Engineer: The target is a Shewanella protein listed as a lambda phage pyridoxal phosphate dependent enzyme, possibly just one domain of it. The site is mainly helical, with loops from both ends of the chain.

Target sequence: MNKILMSVTNPNGFKLELLLKQLQEEVAEKTARVAHDKSELAEKVKSNNLQIIKLLSEAEALQVESFKLMAAKAPDTGPLGYPRIGK

Starting binder, a 93-residue minibinder: DDDDEREFRRLFERMRELISRILAMIDKILTAMDDSDGDSDSQREFRRFFRRLRAILEEMQEALDQGPDGGAEAFAFAFDFDFEFEEEEEDDD

In silico complex, binder last:
């Protein structure tokens, strides 16, 4: 199993908020590569990509809010630390 | 503590909704690319990228679908948890 998210069994994975931010940057980069393509397909893809970036940004903001709540309970101890919620 | 878990549950569900909407948009993109007869290098690169993006988001969705009540799964946000459940992903026929 090739997990992308950081966990006990995938400590080199991405923190969720960093992955969301990186995905925004990658979608934006791909969109910029086709900025000059005026074909009907390219315009549909660019429009959808902008919406995807917006949704990813909203998800990142939610994760930041969740992080603030968790920080009020205990510091982040990483993938090998103890859960701060749900137990 | 119940207030904190209630708020996390709301944020968790909002995240699930956003990931689901992103997946739906990626499927629309991939469908539009499959309907196009174009197969330029750029279109092949985009298709590969969106398939990879979909796989990443499906992993996020899978983790989120286990819910904030699932203990380890609820904490993909903090990465303090073992939530893979790879034993539950056994390929039973």
């Amino acid at each position: 199993m090739n997990k992308i998210l950081m966990s006990v069994t995938n400590p080199n994975g991405f923190k969720l908020e960093l992955l969301l931010k990186q995905l925004q940057e990658e979608v934006a980069e791909k969109t910029a590569r086709v900025a000059h393509d005026k074909s009907e397909l390219a315009e549909k893809v660019k429009s959808n990509n902008l919406q995807i970036i917006k949704l990813l940004s909203e998800a990142e903001a939610l994760q930041v809010e969740s992080f603030k709540l968790m920080a009020a309970k205990a510091p982040d101890t990483g993938p090998l630390g103890y859960p701060r919620i749900g137990k | 503590d119940d207030d904190d878990e209630r708020e996390f549950r709301r944020l968790f569900e909002r995240m699930r909704e956003l990931i689901s909407r992103i997946l739906a948009m990626i499927d629309k993109i991939l469908t539009a690319m499959d309907d196009s007869d174009g197969d330029s290098d750029s279109q092949r690169e985009f298709r590969r990228f969106f398939r990879r993006l979909r796989a990443i988001l499906e992993e996020m969705q899978e983790a989120l679908d286990q819910g904030p009540d699932g203990g380890a799964e609820a904490f993909a946000f903090a990465f303090d948890f073992d939530f893979e459940f790879e034993e539950e992903e056994e390929d039973d026929d």

How should I read the effects of mutating the binder?

Analyst: All structures and outcomes here are computed predictions, assessed at the interface, not measurements. Each design is compared with the current lead, initially the starting binder.

Engineer: What does E5K/I22A/A74V do?

Analyst: In the binder's first helix, Glu5 grazes target Gly86, and Ile22 rests against target Ile52, Leu55 and Leu56. Ala74, in a loop, has no regular partner. The design ranks about level, so the lead stays. The binder repositions, with Ala22 keeping only Leu55, Val74 reaching target Leu5 and Lys5 brushing target Lys87. Gains elsewhere, including a salt bridge from binder Asp4 to target Lys73, may offset the smaller side chain.

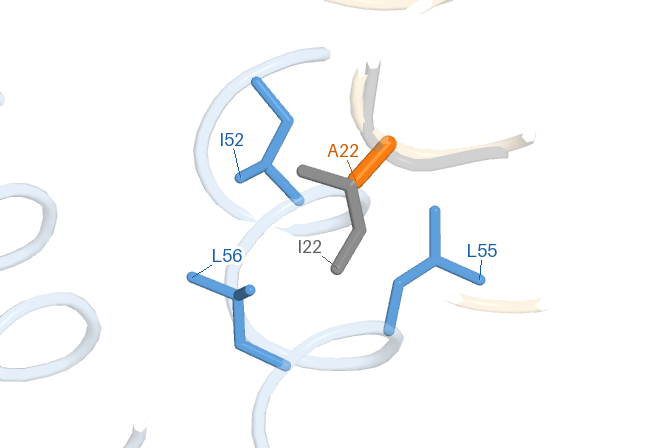
I22A beside target Ile52, Leu55 and Leu56, with the old side chain gray, the new one orange and target residues blue. Each close-up shows one of several predicted models, with close polar atoms joined by dashes; some don't hold up in repeat predictions, and the text doesn't count them.

Engineer: And S36D, where the first helix's Ser36 just reaches target Leu41?

Analyst: It scores about the same and is not kept. Asp36 lies more fully against Leu41 in an altered binding position, but a carboxylate probably gains little from a hydrocarbon neighbor.

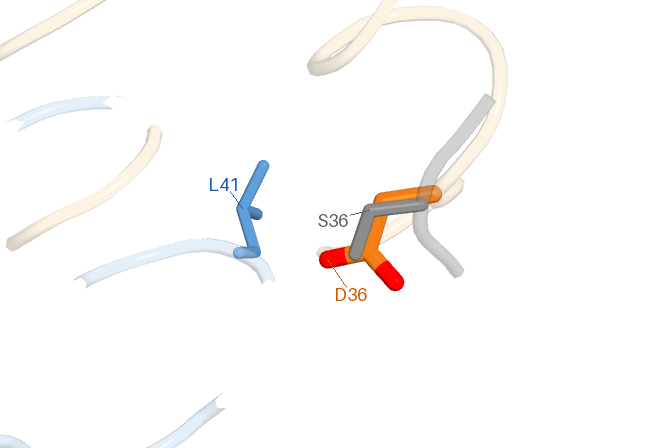
S36D near target Leu41.

Engineer: How does E59K fare?

Analyst: Glu59, in the second helix, lies against target Lys3 and Ile4 and hydrogen-bonds to the backbone of Ile4 and Leu5. The mutation is predicted to diminish binding and is dropped. Lys59 finds no lasting partner, and the binder moves. Lysine cannot accept hydrogen bonds from backbone amides as glutamate can, and it brings positive charge near Lys3, either of which could explain the loss.

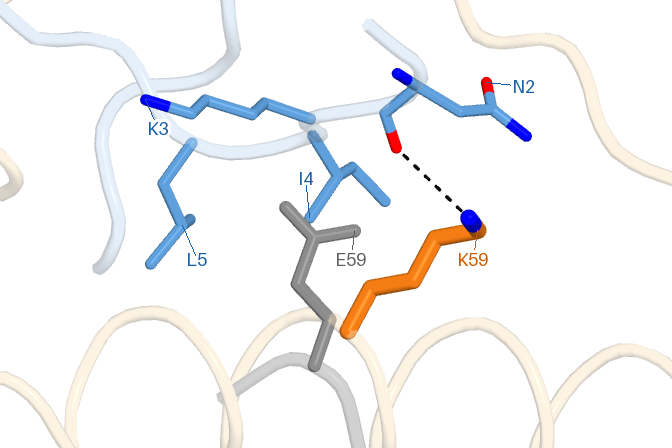
E59K beside target Asn2, Lys3, Ile4 and Leu5.

Engineer: What about I22H/E84D/E89M?

Analyst: Ile22 faces target Ile52, Leu55 and Leu56, while binder Glu84 and Glu89 make no consistent contact. This design ranks far worse and is discarded. The binder cannot be placed reliably, so its new contacts are unknown. That hydrophobic patch may tolerate a small alanine but not a bulky, polar histidine, though neither was tried alone.

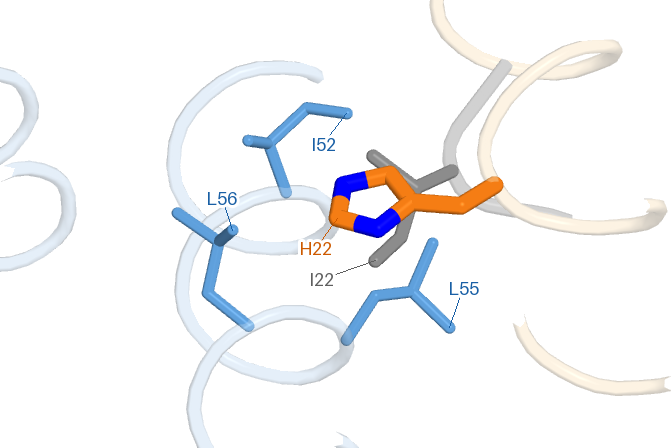
I22H with target Ile52, Leu55 and Leu56.

Engineer: Met25, in the first helix, meets target Asn48, Gln51 and Ile52. What happens with M25L?

Analyst: It scores above the current lead and replaces it. Leu25 holds Gln51 and Ile52 without adding partners, so the contacts alone don't explain the gain. Leucine favors helices and is less flexible than methionine, so it may settle against Ile52 at a lower cost.

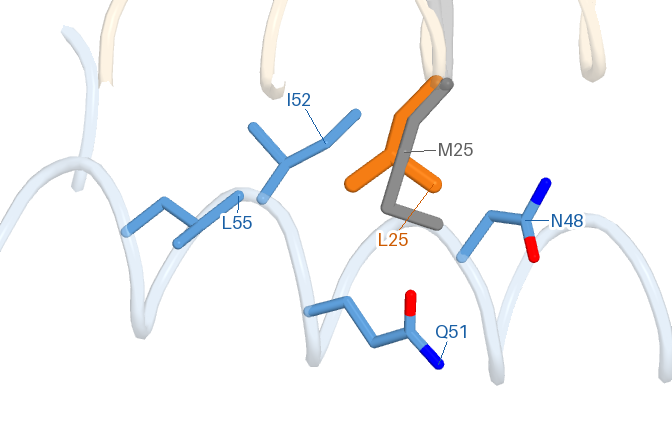
M25L among target Asn48, Gln51, Ile52 and Leu55.

Engineer: How about E45A/F46I/F85Y?

Analyst: In the second helix, Glu45 forms salt bridges with target Lys30 and Arg33, and Phe46 covers target Lys30, Val34 and Val45. Binder Phe85, in a loop, grazes target Phe14. The design scores far below the current lead, which stands. Ala45 and Tyr85 have no regular partners, Ile46 only skims Lys30 and Val34, and the binder is displaced. Losing charge pairing and aromatic cover together is the likely cause.

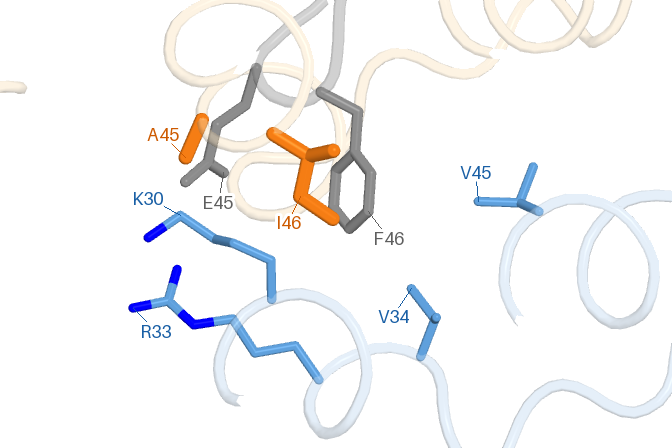
F46I and E45A facing target Lys30, Arg33, Val34 and Val45.

Engineer: Met60, also in the second helix, touches target Leu5, Leu16, Leu19 and Leu20. What does M60I give?

Analyst: It is predicted to boost binding and becomes the current lead, carrying M25L with it. Ile60 keeps Leu5, Leu16 and Leu19 but lets go of Leu20, while binder Leu25 gains a backbone hydrogen bond to target Asn48. A compact, branched side chain may fit this leucine cluster more snugly.

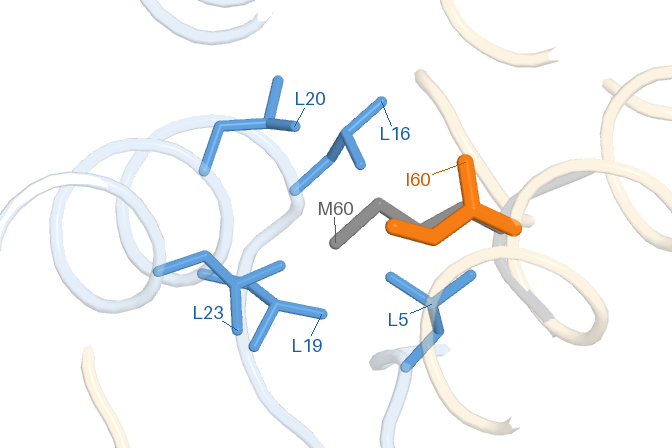
M60I amid target Leu5, Leu16, Leu19, Leu20 and Leu23.

Engineer: What of F75I, in a loop?

Analyst: In the current lead, Phe75 leans on target Leu16 and Gln63. The ranking hardly moves, so the mutation is left out. Ile75 has no persistent contact, and binder Phe77 loses target Met6, suggesting these loop contacts contribute little.

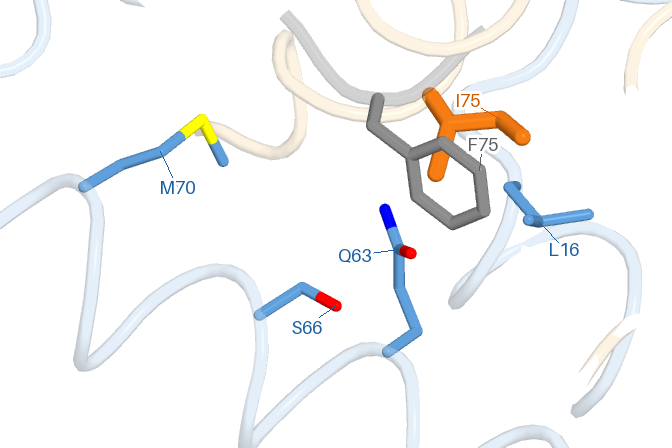
F75I with target Leu16, Gln63, Ser66 and Met70.

Engineer: And F83L, where the third helix's Phe83 rests on target Phe14?

Analyst: Predicted binding is essentially unchanged, as is the lead. The binder resettles, with Leu83 against target Pro11 and binder Phe85 taking over Phe14. This region seems able to trade one contact for another.

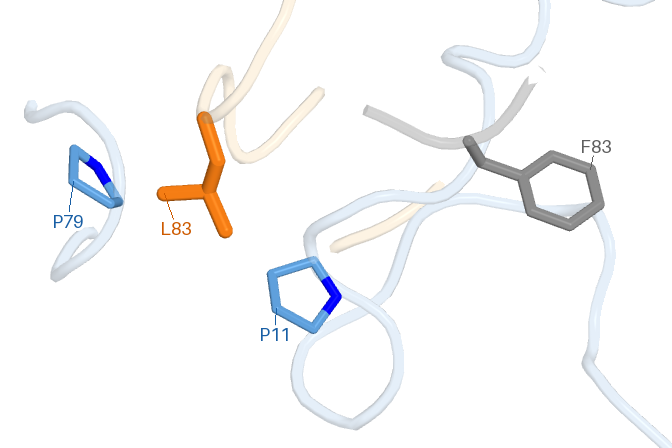
F83L near target Pro11 and Pro79, with the old binder overlaid on the new pose.

Engineer: Phe81, in the same helix, contacts target Met6 and Pro79. How does F81S compare?

Analyst: The design scores level with the current lead and is set aside. Ser81 merely brushes target Phe14, so the ring appears dispensable.

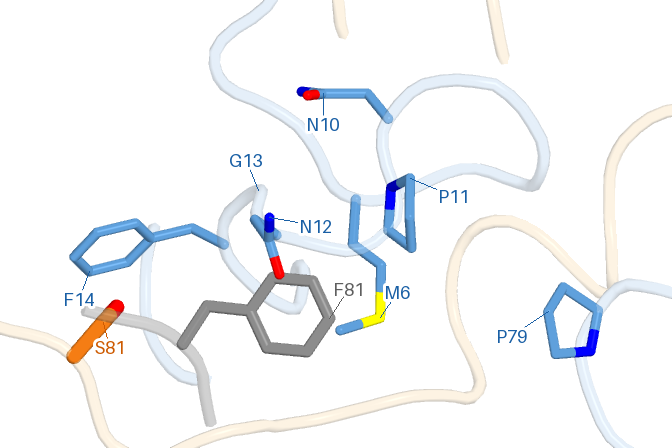
F81S with target Met6, Phe14, Pro79 and neighboring residues.

Engineer: What does F85Y do alone?

Analyst: Phe85 now lies against target Glu26. The design ranks neither better nor worse, and the lead stays. Tyr85 makes no dependable contact. This points to E45A and F46I as the source of the earlier large drop, though it doesn't separate them.

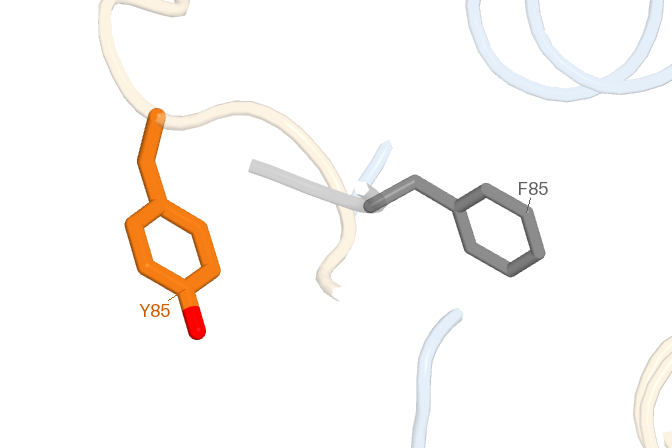
F85Y, with the old binder overlaid on the new pose and no target residue close enough to draw.

Engineer: How does L11I/F46M/F83L turn out?

Analyst: Leu11, in the first helix, touches target Glu65 and Ser66. Phe46 covers target Lys30, Val34 and Val45, and Phe83 meets target Phe14. The result is roughly a tie, and nothing carries forward. Ile11 adds target Leu62, Met46 retains only Lys30, and Leu83 grazes target Lys15. Position 46 evidently need not be aromatic in this combination, although Ile11 could be masking a loss.

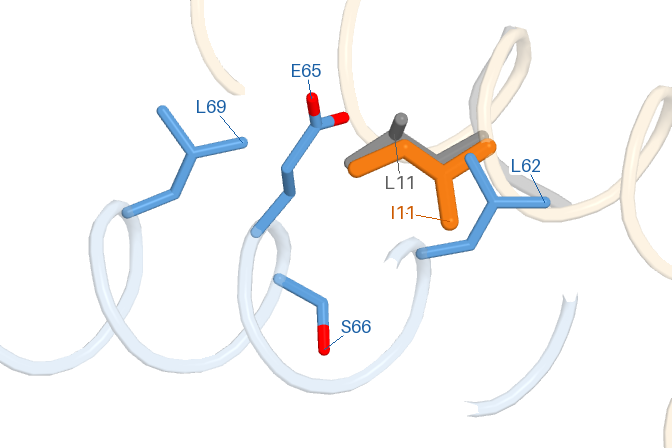
L11I beside target Leu62, Glu65, Ser66 and Leu69.

Engineer: What about E5R/A32M/M33S, all in the first helix?

Analyst: Glu5 skims target Gly86, Ala32 skims target Leu41, and Met33 sits firmly against that leucine. The design ranks worse and is not adopted. Met32 reaches target Lys44, but Arg5 and Ser33 have no stable partners. The binder moves, and its Phe46 and Phe50 lose target Lys30 and Val45, respectively. Uncovering Leu41 or crowding in a larger residue could be responsible, but no mutation is isolated.

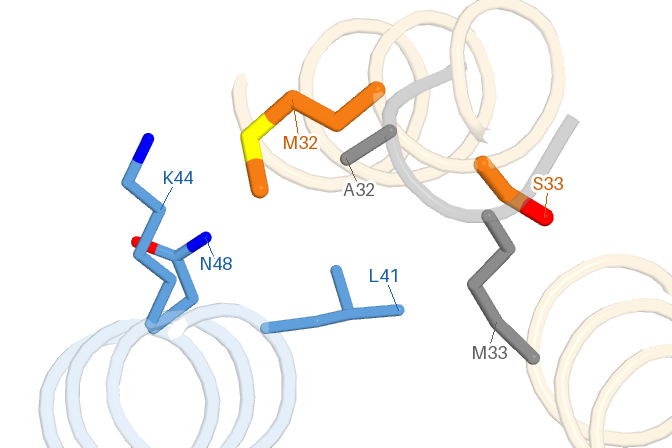
A32M and M33S near target Leu41, Lys44 and Asn48.

Engineer: Phe79, in a loop, touches target Met6. What follows from F79N?

Analyst: There is no appreciable change in rank, so the lead holds. Asn79 has no regular partner, and binder Phe77 slips off target Met6 and Pro79 as the complex rearranges. Again, the loop phenylalanines seem to matter little.

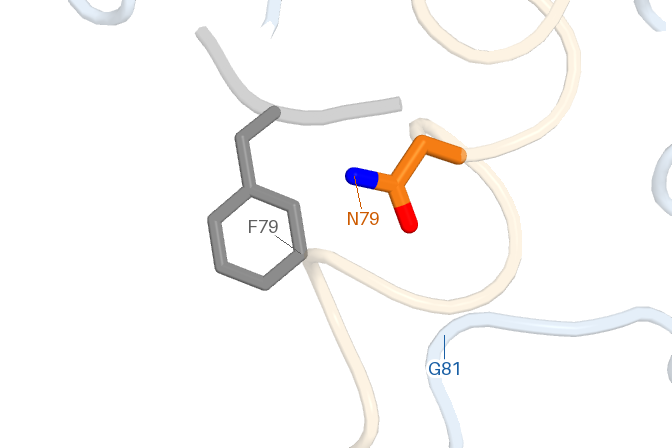
F79N near target Gly81, with the old binder overlaid on the new pose.

Engineer: And F8L/I29N/D92N?

Analyst: In the first helix, Phe8 contacts target Ser66, Leu69, Met70 and Ile85, and Ile29 contacts target Asn48. Asp92, in the binder's tail, has no consistent partner. The design ranks better and becomes the current lead. In a somewhat different placement, Leu8 keeps all but Ile85, and Asn92 remains unengaged. Asn29 lies against target Val45 and Asn48 and hydrogen-bonds to Asn48 and Asn49, while binder Leu25 loses its backbone bond to Asn48. An amide can both donate and accept hydrogen bonds, which plausibly suits these asparagines, but the credit belongs to the combination.

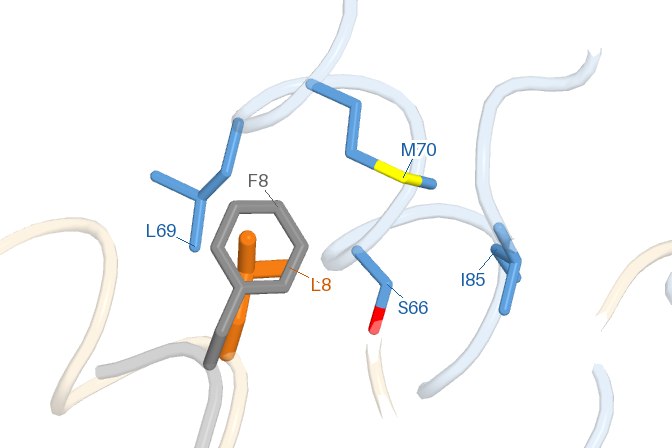
F8L beside target Ser66, Leu69, Met70 and Ile85.

Engineer: What does G67I do, at a loop glycine with no regular target contact?

Analyst: It scores on a par with the current lead and is not retained. Ile67 also stays clear of the target. The binder adjusts, bringing its Phe12 to target Ser66 and its Met15 to target Leu16 and Ala59, with no evident net benefit.

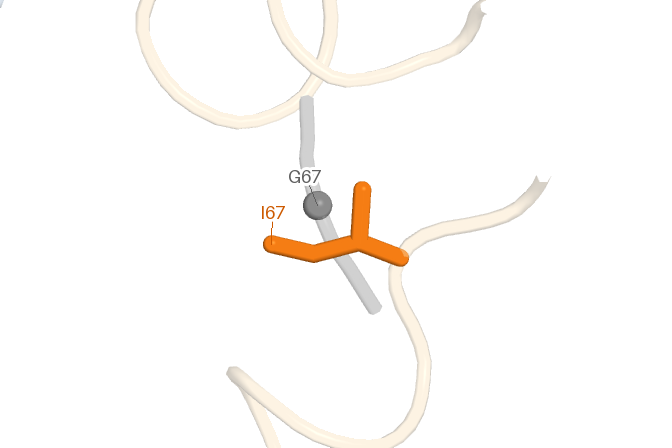
G67I, with no target residue close enough to draw.

Engineer: Which design is best overall?

Analyst: The one carrying F8L/M25L/I29N/M60I/D92N. It ranks far better than the start, and its interface is predicted with confidence.

Final sequence: DDDDERELRRLFERMRELISRILALIDKNLTAMDDSDGDSDSQREFRRFFRRLRAILEEIQEALDQGPDGGAEAFAFAFDFDFEFEEEEEDND

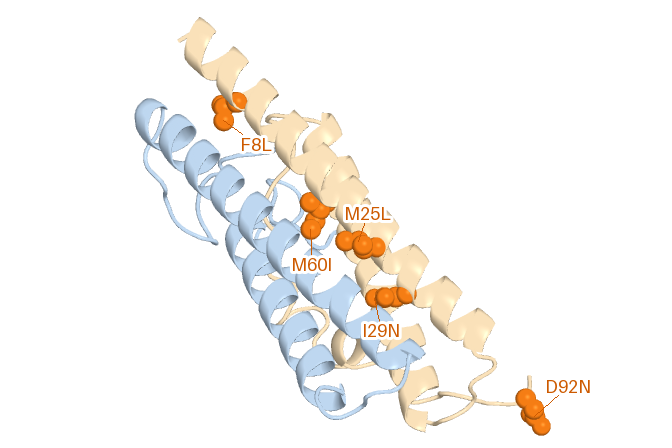
The whole final complex, with the target pale blue, the binder pale orange and side chains that differ from the start as orange spheres.

Engineer: So what does this target want from a binder?

Analyst: The predictions favor two helices with largely hydrophobic faces. On the first, binder Leu8 covers target Leu69 and Met70, with Leu11, Met15 and Leu18 continuing along that target helix. Binder Ile22 and Leu25 share the patch around target Ile52, and binder Met33 covers target Leu41. On the second, binder Phe46, Phe49 and Phe50 span target Val27, Lys30, Val34 and Val45, while binder Leu53, Ile56 and Ile60 meet target Leu16, Leu19 and Leu23. Leucine at 25 and isoleucine at 60 each rank better than methionine.

Polar side chains are favored where they have partners: binder Glu59 at the backbone of target Ile4, and probably binder Glu45 at target Arg33 and binder Asn29 at target Asn48 and Asn49.

The predictions argue against lysine at 59 and, less certainly because the mutations came in groups, against histidine at 22, shrinking 45 and 46 together, and pairing a larger 32 with a small polar 33. Changing the binder's phenylalanines at 75, 79, 81, 83 or 85 individually makes little predicted difference, so the first two helices appear to carry the interface.